Reshaping a minibinder against ribonuclease VapC

An arginine near the end of a helix stood out at this site on ribonuclease VapC from Microthrix, offering both a charged tip and a long aliphatic stem. Beside it lay a patch of leucines from two helices, bordered by charged side chains.

Target sequence: MTIVVDANVVIAVLNPNHLFHEAALERCLRDGQPLIQGITRAEALIHPTRSGQLDDADAELRRLGFTTEPLDNAVADRARQLRADHGNKNFPMVDAVVVAFGAERNLPVVTCDAKWPAIDDVEVEVLSADSAVG

Starting minibinder, 68 residues: MTPEEKRERFLAELNYFQRVMRLLNERKDALLAAAGSEEERARINEDYREKYRDNEEYFERKAREILQ

Co-folded model of the target and the binder:
Amino acid sequence: MTIVVDANVVIAVLNPNHLFHEAALERCLRDGQPLIQGITRAEALIHPTRSGQLDDADAELRRLGFTTEPLDNAVADRARQLRADHGNKNFPMVDAVVVAFGAERNLPVVTCDAKWPAIDDVEVEVLSADSAVG
Amino acid sequence: MTPEEKRERFLAELNYFQRVMRLLNERKDALLAAAGSEEERARINEDYREKYRDNEEYFERKAREILQ
Repeated sequence: MTIVVDANVVIAVLNPNHLFHEAALERCLRDGQPLIQGITRAEALIHPTRSGQLDDADAELRRLGFTTEPLDNAVADRARQLRADHGNKNFPMVDAVVVAFGAERNLPVVTCDAKWPAIDDVEVEVLSADSAVG
Repeated sequence: MTPEEKRERFLAELNYFQRVMRLLNERKDALLAAAGSEEERARINEDYREKYRDNEEYFERKAREILQ
């Protein structure tokens, strides 16, 4: 029921023209309860910050029921281990934190497009884009 | 903004609002179906009443901004 949500899913939710918008919105509102790490929230809100839309974006996440957890040492330590074990340019520390968070909480991680290494102790769900062209 | 652009933006906001409301209602119904007590059901209903109100107020504000 609770899902850990990657920054690209949050971005998709916040942007109605995003390719994954409808899939992300359904997965987060109907089919789950979205949970994000504080650093994931920060990452997703960089563009709203630059464009002067931070307050609106933050209010939208609250209206849609997103909850945020701060990073604790258990998640951070697991992320360190994952990054050390799987370190490459396609698995930066911020992504490792998202995966570690899912692993520490025994929750699935949802993302729009993951080029992450296979990690045995967490379920990663990659959303299918809603291609409602025509 | 032209009248056509206003209509397009209004419909986009309306479609977004309708989709959010439908998804929230489907989620509420699933939670109510799984609820084990009347206290839990009352809490779920009150929580979702607040969510509906928040999203309705947002849409009404955006609609007014677009049509002005």

Every structure and outcome described here was computed, and none was measured.

At the start, the binder's first helix laid Tyr16, Arg19, Val20 and Leu23 across the patch formed by target Leu25, Leu29 and Leu64, while its Glu26 and Arg27 met target Arg30. From the binder's second helix, Asp54, Asn55 and Tyr58 gathered around that prominent arginine, target Arg63. Each step made substitutions in the incumbent, the best design so far, and was judged against it.

Step 1 was Arg19Asn + Arg22Trp + Tyr58Gln. Binder Arg19 had rested on target Leu25, Arg22 near the like charge of target Arg30, and Tyr58 against target Arg63. By the model, the variant was far less likely to bind, and it was dropped. No reliable pose emerged; lost packing may have outweighed any relief of repulsion.

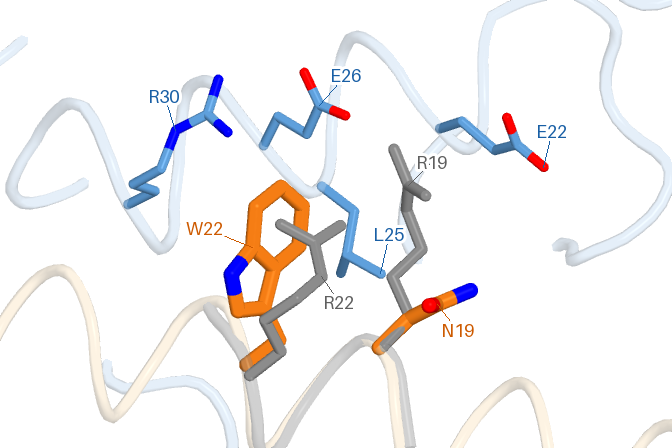
Arg19Asn + Arg22Trp overlaid on the earlier pose, with old side chains gray, new ones orange, and target Glu22, Leu25, Glu26 and Arg30 blue. In every panel, a dashed line is a polar contact in that particular model; only those that persist from model to model count as bonds in the text.

Step 2, Arg7Leu + Lys51Leu, replaced a basic residue on each binder helix, neither in steady contact with the target. The result was expected to be a stronger binder and became the incumbent. Leu7 stayed out of the interface, whereas Leu51 settled against target Arg63 and Gly65. Binder Arg27 and Asn55 gained hydrogen bonds to the target backbone, although some first-helix packing was lost. Added nonpolar contact plausibly helped, but neither substitution was tested alone.

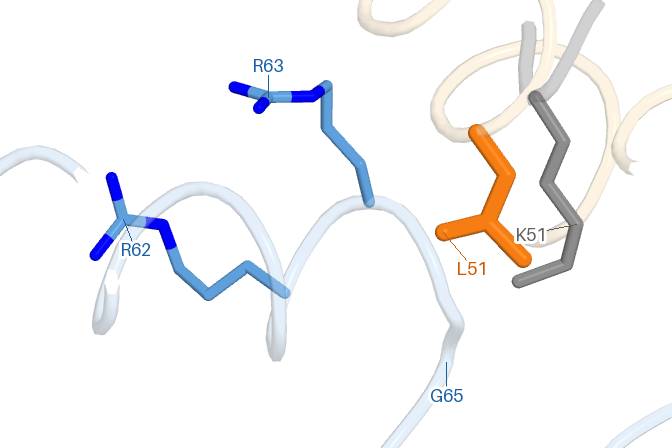
Lys51Leu beside target Arg62, Arg63 and Gly65.

In step 3, Asn55Glu + Tyr58Trp changed second-helix residues lying against target Arg63, whose backbone Asn55 also hydrogen-bonded. A much weaker binder was expected, so the incumbent stayed. The variant could not be placed with confidence. Glutamate lacks asparagine's hydrogen-bond donor, and tryptophan may have been too bulky.

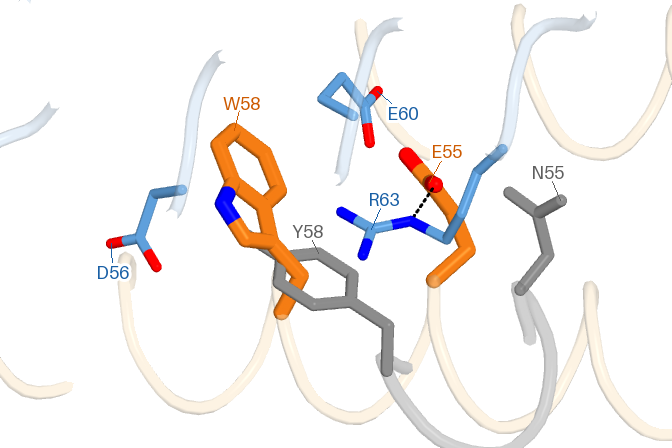
Asn55Glu + Tyr58Trp with target Asp56, Glu60 and Arg63.

Step 4 brought Leu23Arg + Glu26Met to the first helix. Binder Leu23 had covered target Leu25, Leu29 and Arg30, and binder Glu26 had formed a salt bridge with that arginine. The model rated binding far less likely, and the pair was discarded. The pose was unresolved, but adding a positive charge near target Arg30 while removing its acidic partner was probably unfavorable.

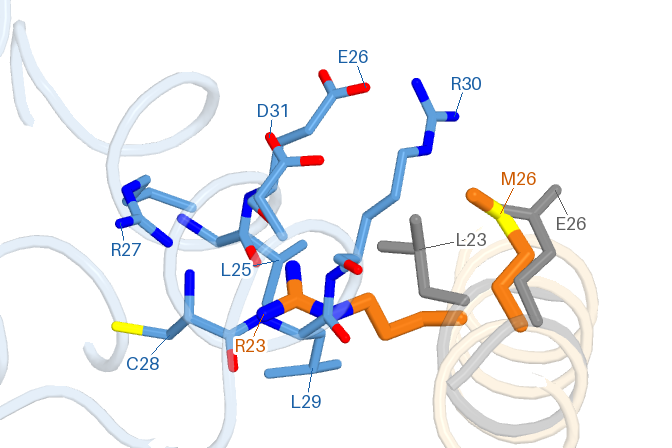
Leu23Arg + Glu26Met superimposed on the earlier pose, along target Leu25 through Asp31.

Step 5 tried Phe17His + Val20Thr, where binder Phe17 had no lasting contact and Val20 leaned on target Leu64. This design was expected to bind much more weakly and was set aside. It had no convincing pose. Threonine resembles valine in shape, but its hydroxyl may have lacked a partner among the target's leucines.

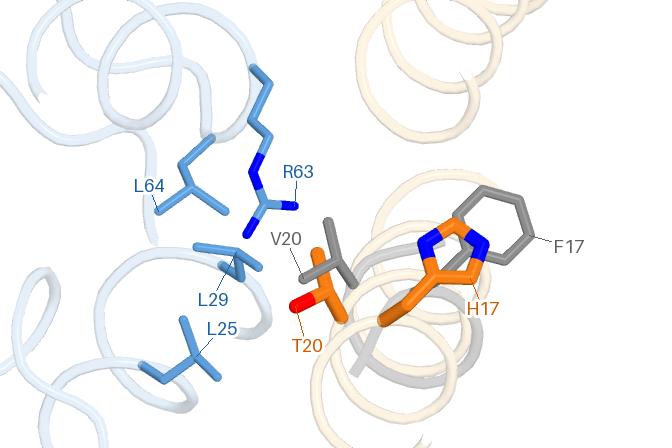
Phe17His + Val20Thr near target Leu25, Leu29, Arg63 and Leu64.

Step 6, Asp47Phe + Asp54Leu, altered the second helix, where Asp47 had made no steady contact and Asp54 had lain against target Arg63. Expected to be a much stronger binder, it took over as incumbent. Phe47 reached target Gln33, Leu54 spanned target Arg62 and Arg63, and the first-helix packing lost in step 2 returned. Both new side chains probably suited the aliphatic stems of these polar residues, though their contributions could not be separated.

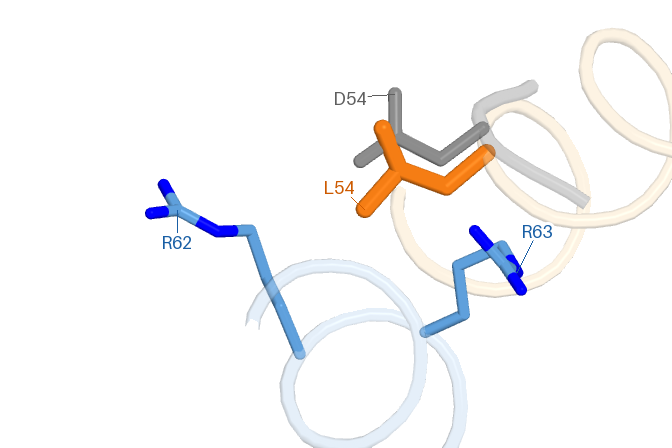
Asp54Leu next to target Arg62 and Arg63.

Step 7 combined Arg9Ala + Arg27Phe. Binder Arg9 had no regular partner, while binder Arg27 lay against target Arg30 and Gly32, where a helix gave way to a loop. Binding became far less likely by the model, and neither substitution was kept. No dependable pose was found; perhaps a rigid ring could not replace a flexible, polar side chain beside exposed backbone.

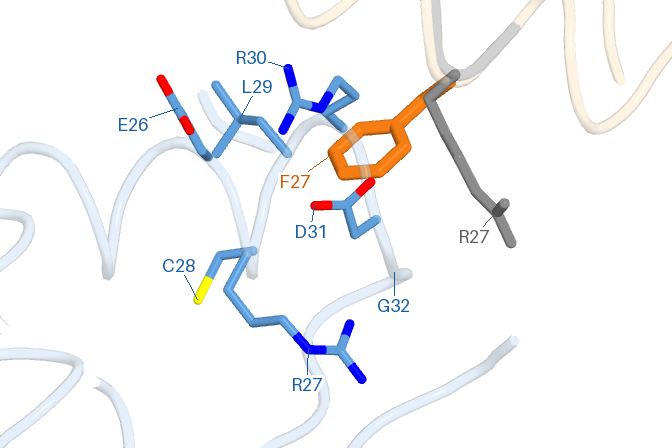
Arg27Phe laid onto the earlier pose, alongside target Glu26 through Gly32.

Step 8 was Tyr16Gln + Phe17Tyr + Leu24His. Binder Tyr16 had hydrogen-bonded to target Glu60, Phe17 had no steady contact, and Leu24 rested on target Leu29. The variant was more likely to bind, by the model, and was carried forward. Gln16 hydrogen-bonded to target His21, and Tyr17 grazed target Arg63. His24 sat against target Leu29 and Leu64 and bonded to the backbone of target Arg63. Binder Asn55 gained a further bond to that arginine, while binder Tyr58 met target Ala59 and took over the bond to target Glu60. The gain may have come from this whole rearranged network.

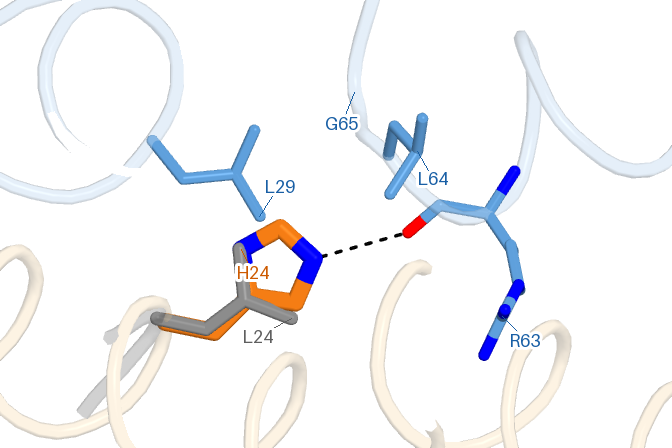
Leu24His among target Leu29, Arg63, Leu64 and Gly65.

Step 9 introduced Arg19Leu + Leu23Tyr + Tyr58Asp. Binder Arg19 had paired with target Glu22 and touched Leu25; binder Leu23 had nestled among target Leu25, Glu26, Leu29 and Arg30; binder Tyr58 had covered target Ala59, Glu60 and Arg63. The expectation was a much weaker binder, and the incumbent stood. With no credible pose, lost polar bonds, crowding and an acid facing target Glu60 all remained possible causes.

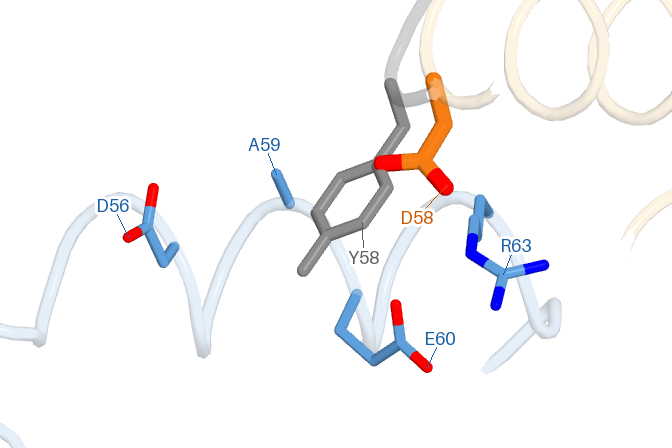
Tyr58Asp with target Asp56, Ala59, Glu60 and Arg63.

In step 10, Arg27Lys + Asn55Trp replaced binder residues that hydrogen-bonded to the backbone of target Gly32 and Arg63, respectively. The model made this variant far less likely to bind, and it went no further. Its placement was uncertain. Lysine keeps arginine's charge without its bonding geometry, and tryptophan probably could not fit where a small amide had.

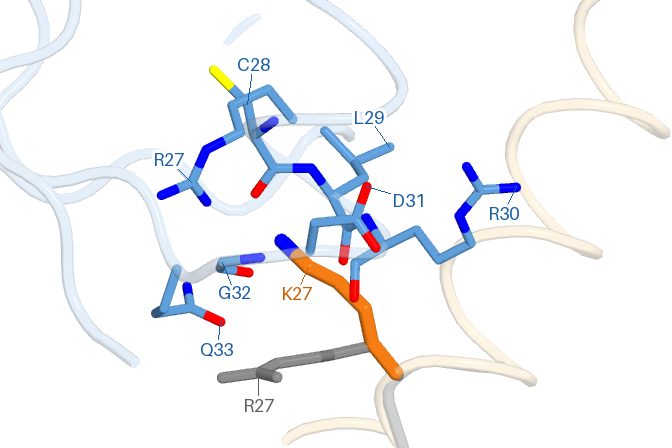
Arg27Lys overlaid on the earlier pose, beside target Arg27 through Gln33.

Step 11 tested Glu26Arg + Tyr58Phe. Binder Glu26 had been salt-bridged to target Arg30, and Tyr58 hydrogen-bonded to target Glu60. A weaker binder was expected, and the incumbent remained. The new arginine paired with the target's own Glu26, while binder Leu23 lost touch with target Arg30. Phe58 kept the ring packing without the hydrogen bond. Apparently the new salt bridge did not repay these losses.

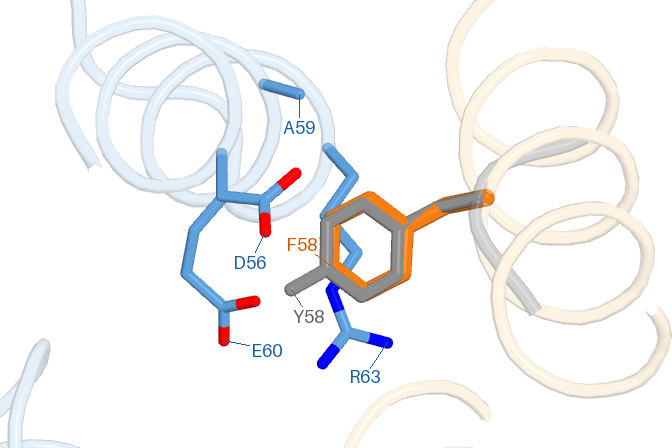
Tyr58Phe near target Asp56, Ala59, Glu60 and Arg63.

Step 12, Gln16Trp + Arg19Tyr, changed the binder glutamine bonded to target His21 and the arginine engaging target Glu22 and Leu25. By the model it was much less likely to bind, and it was dropped. No clear pose formed, suggesting that large aromatics were poor replacements along this polar rim.

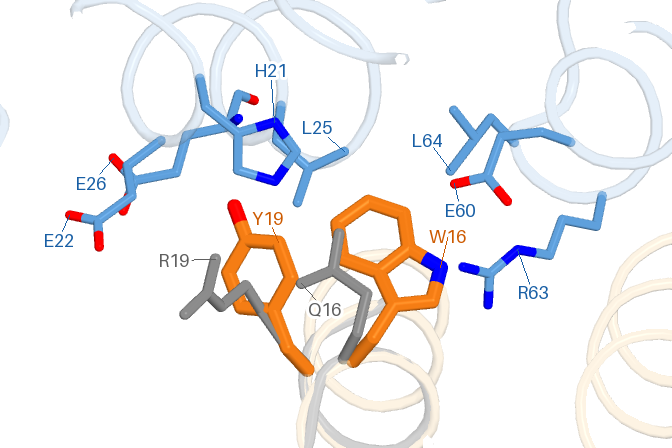
Gln16Trp + Arg19Tyr superimposed on the earlier pose, with target residues including His21, Glu22 and Leu25.

Step 13 paired Val20Thr + Arg61Leu. Binder Val20 had touched target Leu64, and Arg61 had formed a salt bridge with target Asp56. The design was expected to be a far weaker binder and was not kept. It adopted a different pose, with Thr20 brushing target Pro70 and Leu71, and Leu61 on target Ala42. Disturbing nonpolar packing and a charge pair together may have released it from the original site.

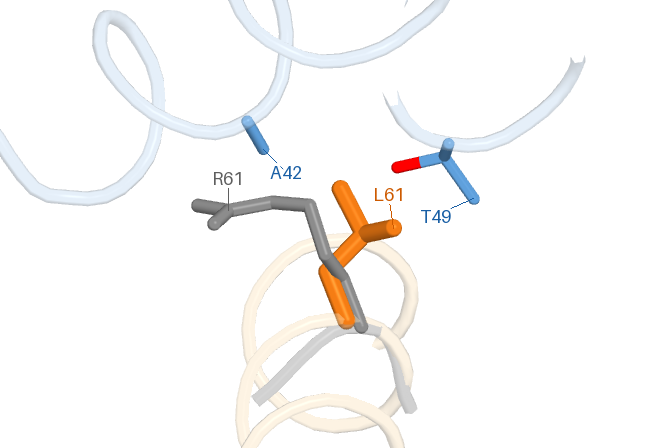
Arg61Leu near target Ala42 and Thr49, with the old binder laid onto the new pose.

Step 14 was Val20Leu + His24Leu + Asn55Glu. Binder Val20 and His24 had sat on the target's leucine patch, and His24 and Asn55 had bonded to the backbone of target Arg63. Modelled binding was far less likely, leaving the incumbent in place. There was no trustworthy pose, but none of the new side chains could donate those hydrogen bonds, a plausible cause.

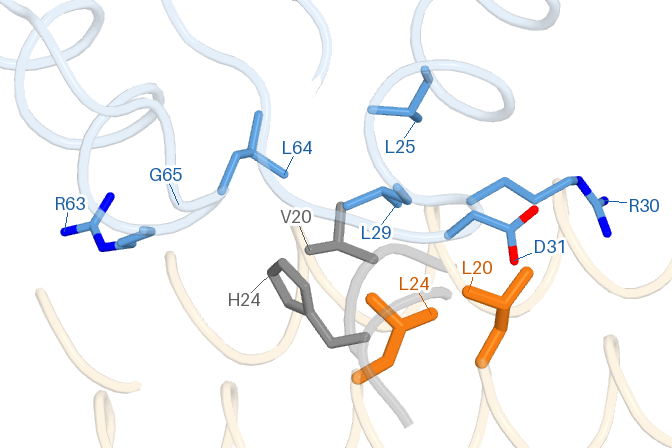
Val20Leu + His24Leu with target residues including Leu25, Leu29, Arg63 and Leu64.

In step 15, Gln16Ile + His24Leu exchanged the binder's hydrogen-bond partners for target His21 and the Arg63 backbone. The variant was expected to bind much more weakly and was discarded. Ile16 only skimmed target Arg63, Leu24 scarcely reached target Leu29 and Arg63, and packing was lost at target Glu26, Arg30 and Gly32. The polar pair had probably helped seat the first helix.

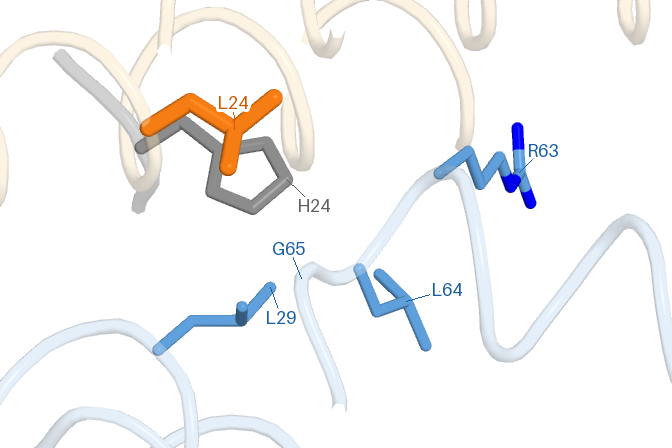
His24Leu beside target Leu29, Arg63, Leu64 and Gly65.

Step 16, Gln16Tyr + His24Leu + Leu54Asp, restored starting residues. Binder Gln16 had bonded to target His21, His24 had engaged target Leu29, Leu64 and Arg63, and Leu54 had covered target Arg62 and Arg63. A far weaker binder was expected, and the incumbent held. Tyr16 regained its bond to target Glu60, but Leu24 made only glancing contact and Asp54 reached only target Arg63. Binder Asn55 also lost a bond to that arginine. Looser contact along both helices seemed the likely reason.

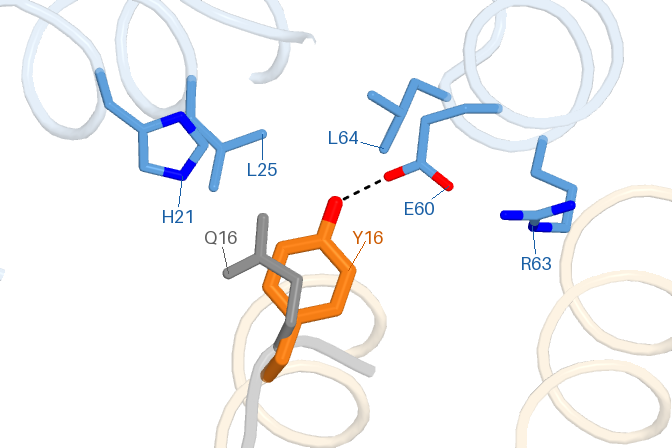
Gln16Tyr with target His21, Leu25, Glu60, Arg63 and Leu64.

Step 17 made Glu26Asp + Phe47Leu + Lys62Leu. Binder Glu26 and Lys62 had been salt-bridged to target Arg30 and Asp56, respectively, and Phe47 had rested on target Gln33. The model judged the design much less likely to bind, and it was set aside. No pose was secure. A shorter acid, a missing ring or a lost charge could each have contributed.

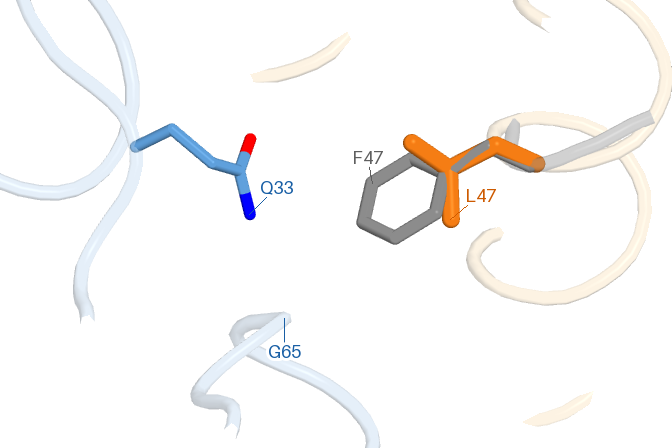
Phe47Leu overlaid on the earlier pose, near target Gln33 and Gly65.

Step 18 tried His24Phe + Leu54Asp. Binder His24 had linked the target's leucine patch to its Arg63 backbone, and Leu54 had lain across target Arg62 and Arg63. The variant was expected to be a weaker binder and was not adopted. Phe24 still packed against target Leu29 and Leu64 but made no hydrogen bond, Asp54 missed target Arg62, and binder Asn55 lost its packing and backbone bond to target Arg63. Keeping a ring at binder position 24 may explain why the decline was milder than in step 16, although position 16 also differed.

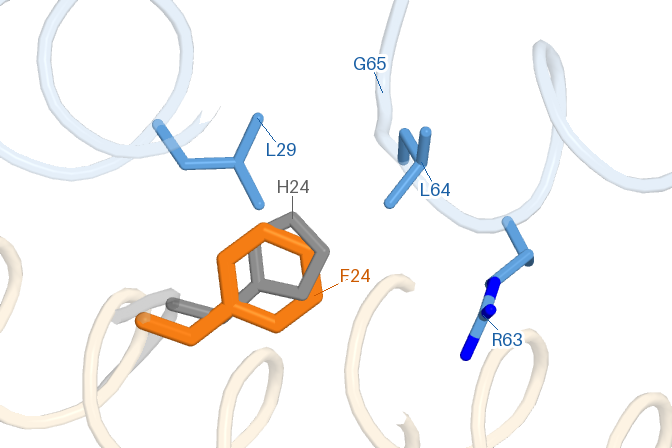
His24Phe among target Leu29, Arg63, Leu64 and Gly65.

The best design was therefore that of step 8, carrying Arg7Leu + Tyr16Gln + Phe17Tyr + Leu24His + Asp47Phe + Lys51Leu + Asp54Leu. Its interface was confidently predicted, and it was expected to be a much stronger binder than the start.

Final sequence: MTPEEKLERFLAELNQYQRVMRLHNERKDALLAAAGSEEERARINEFYRELYRLNEEYFERKAREILQ

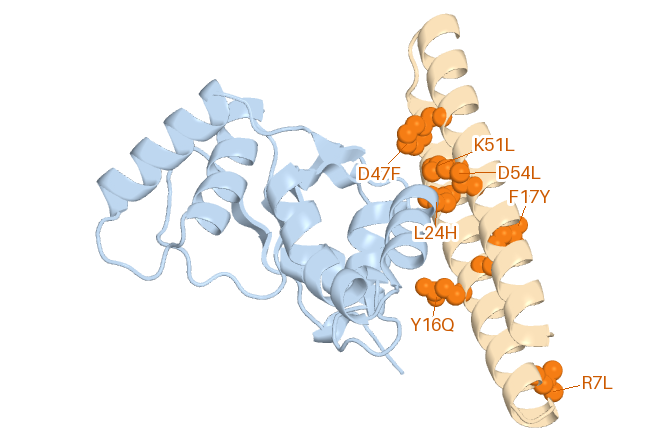
The final complex, with the target pale blue, the binder pale orange, and side chains differing from the start as orange spheres.

Because substitutions always came in groups, the preferences at single positions remained inferences. Over the target's leucine patch, the predictions favored compact nonpolar side chains at binder positions 20 and 23, with a histidine at 24 able both to pack and to hydrogen-bond. Around target Arg63 they favored leucines at binder positions 51 and 54, a small amide at 55, and a tyrosine at 58 bonding to target Glu60, with phenylalanine at 47 extending to target Gln33.

At the rim they favored polar partners: binder Gln16 for target His21, binder Arg19 for target Glu22, binder Glu26 for target Arg30, binder Arg27 for the target Gly32 backbone, and binder Arg61 and Lys62 for target Asp56. They disfavored designs that put polar or larger residues at positions 20 and 23, returned an acid to 54, or traded the final design's hydrogen bonds and salt bridges for hydrophobic bulk.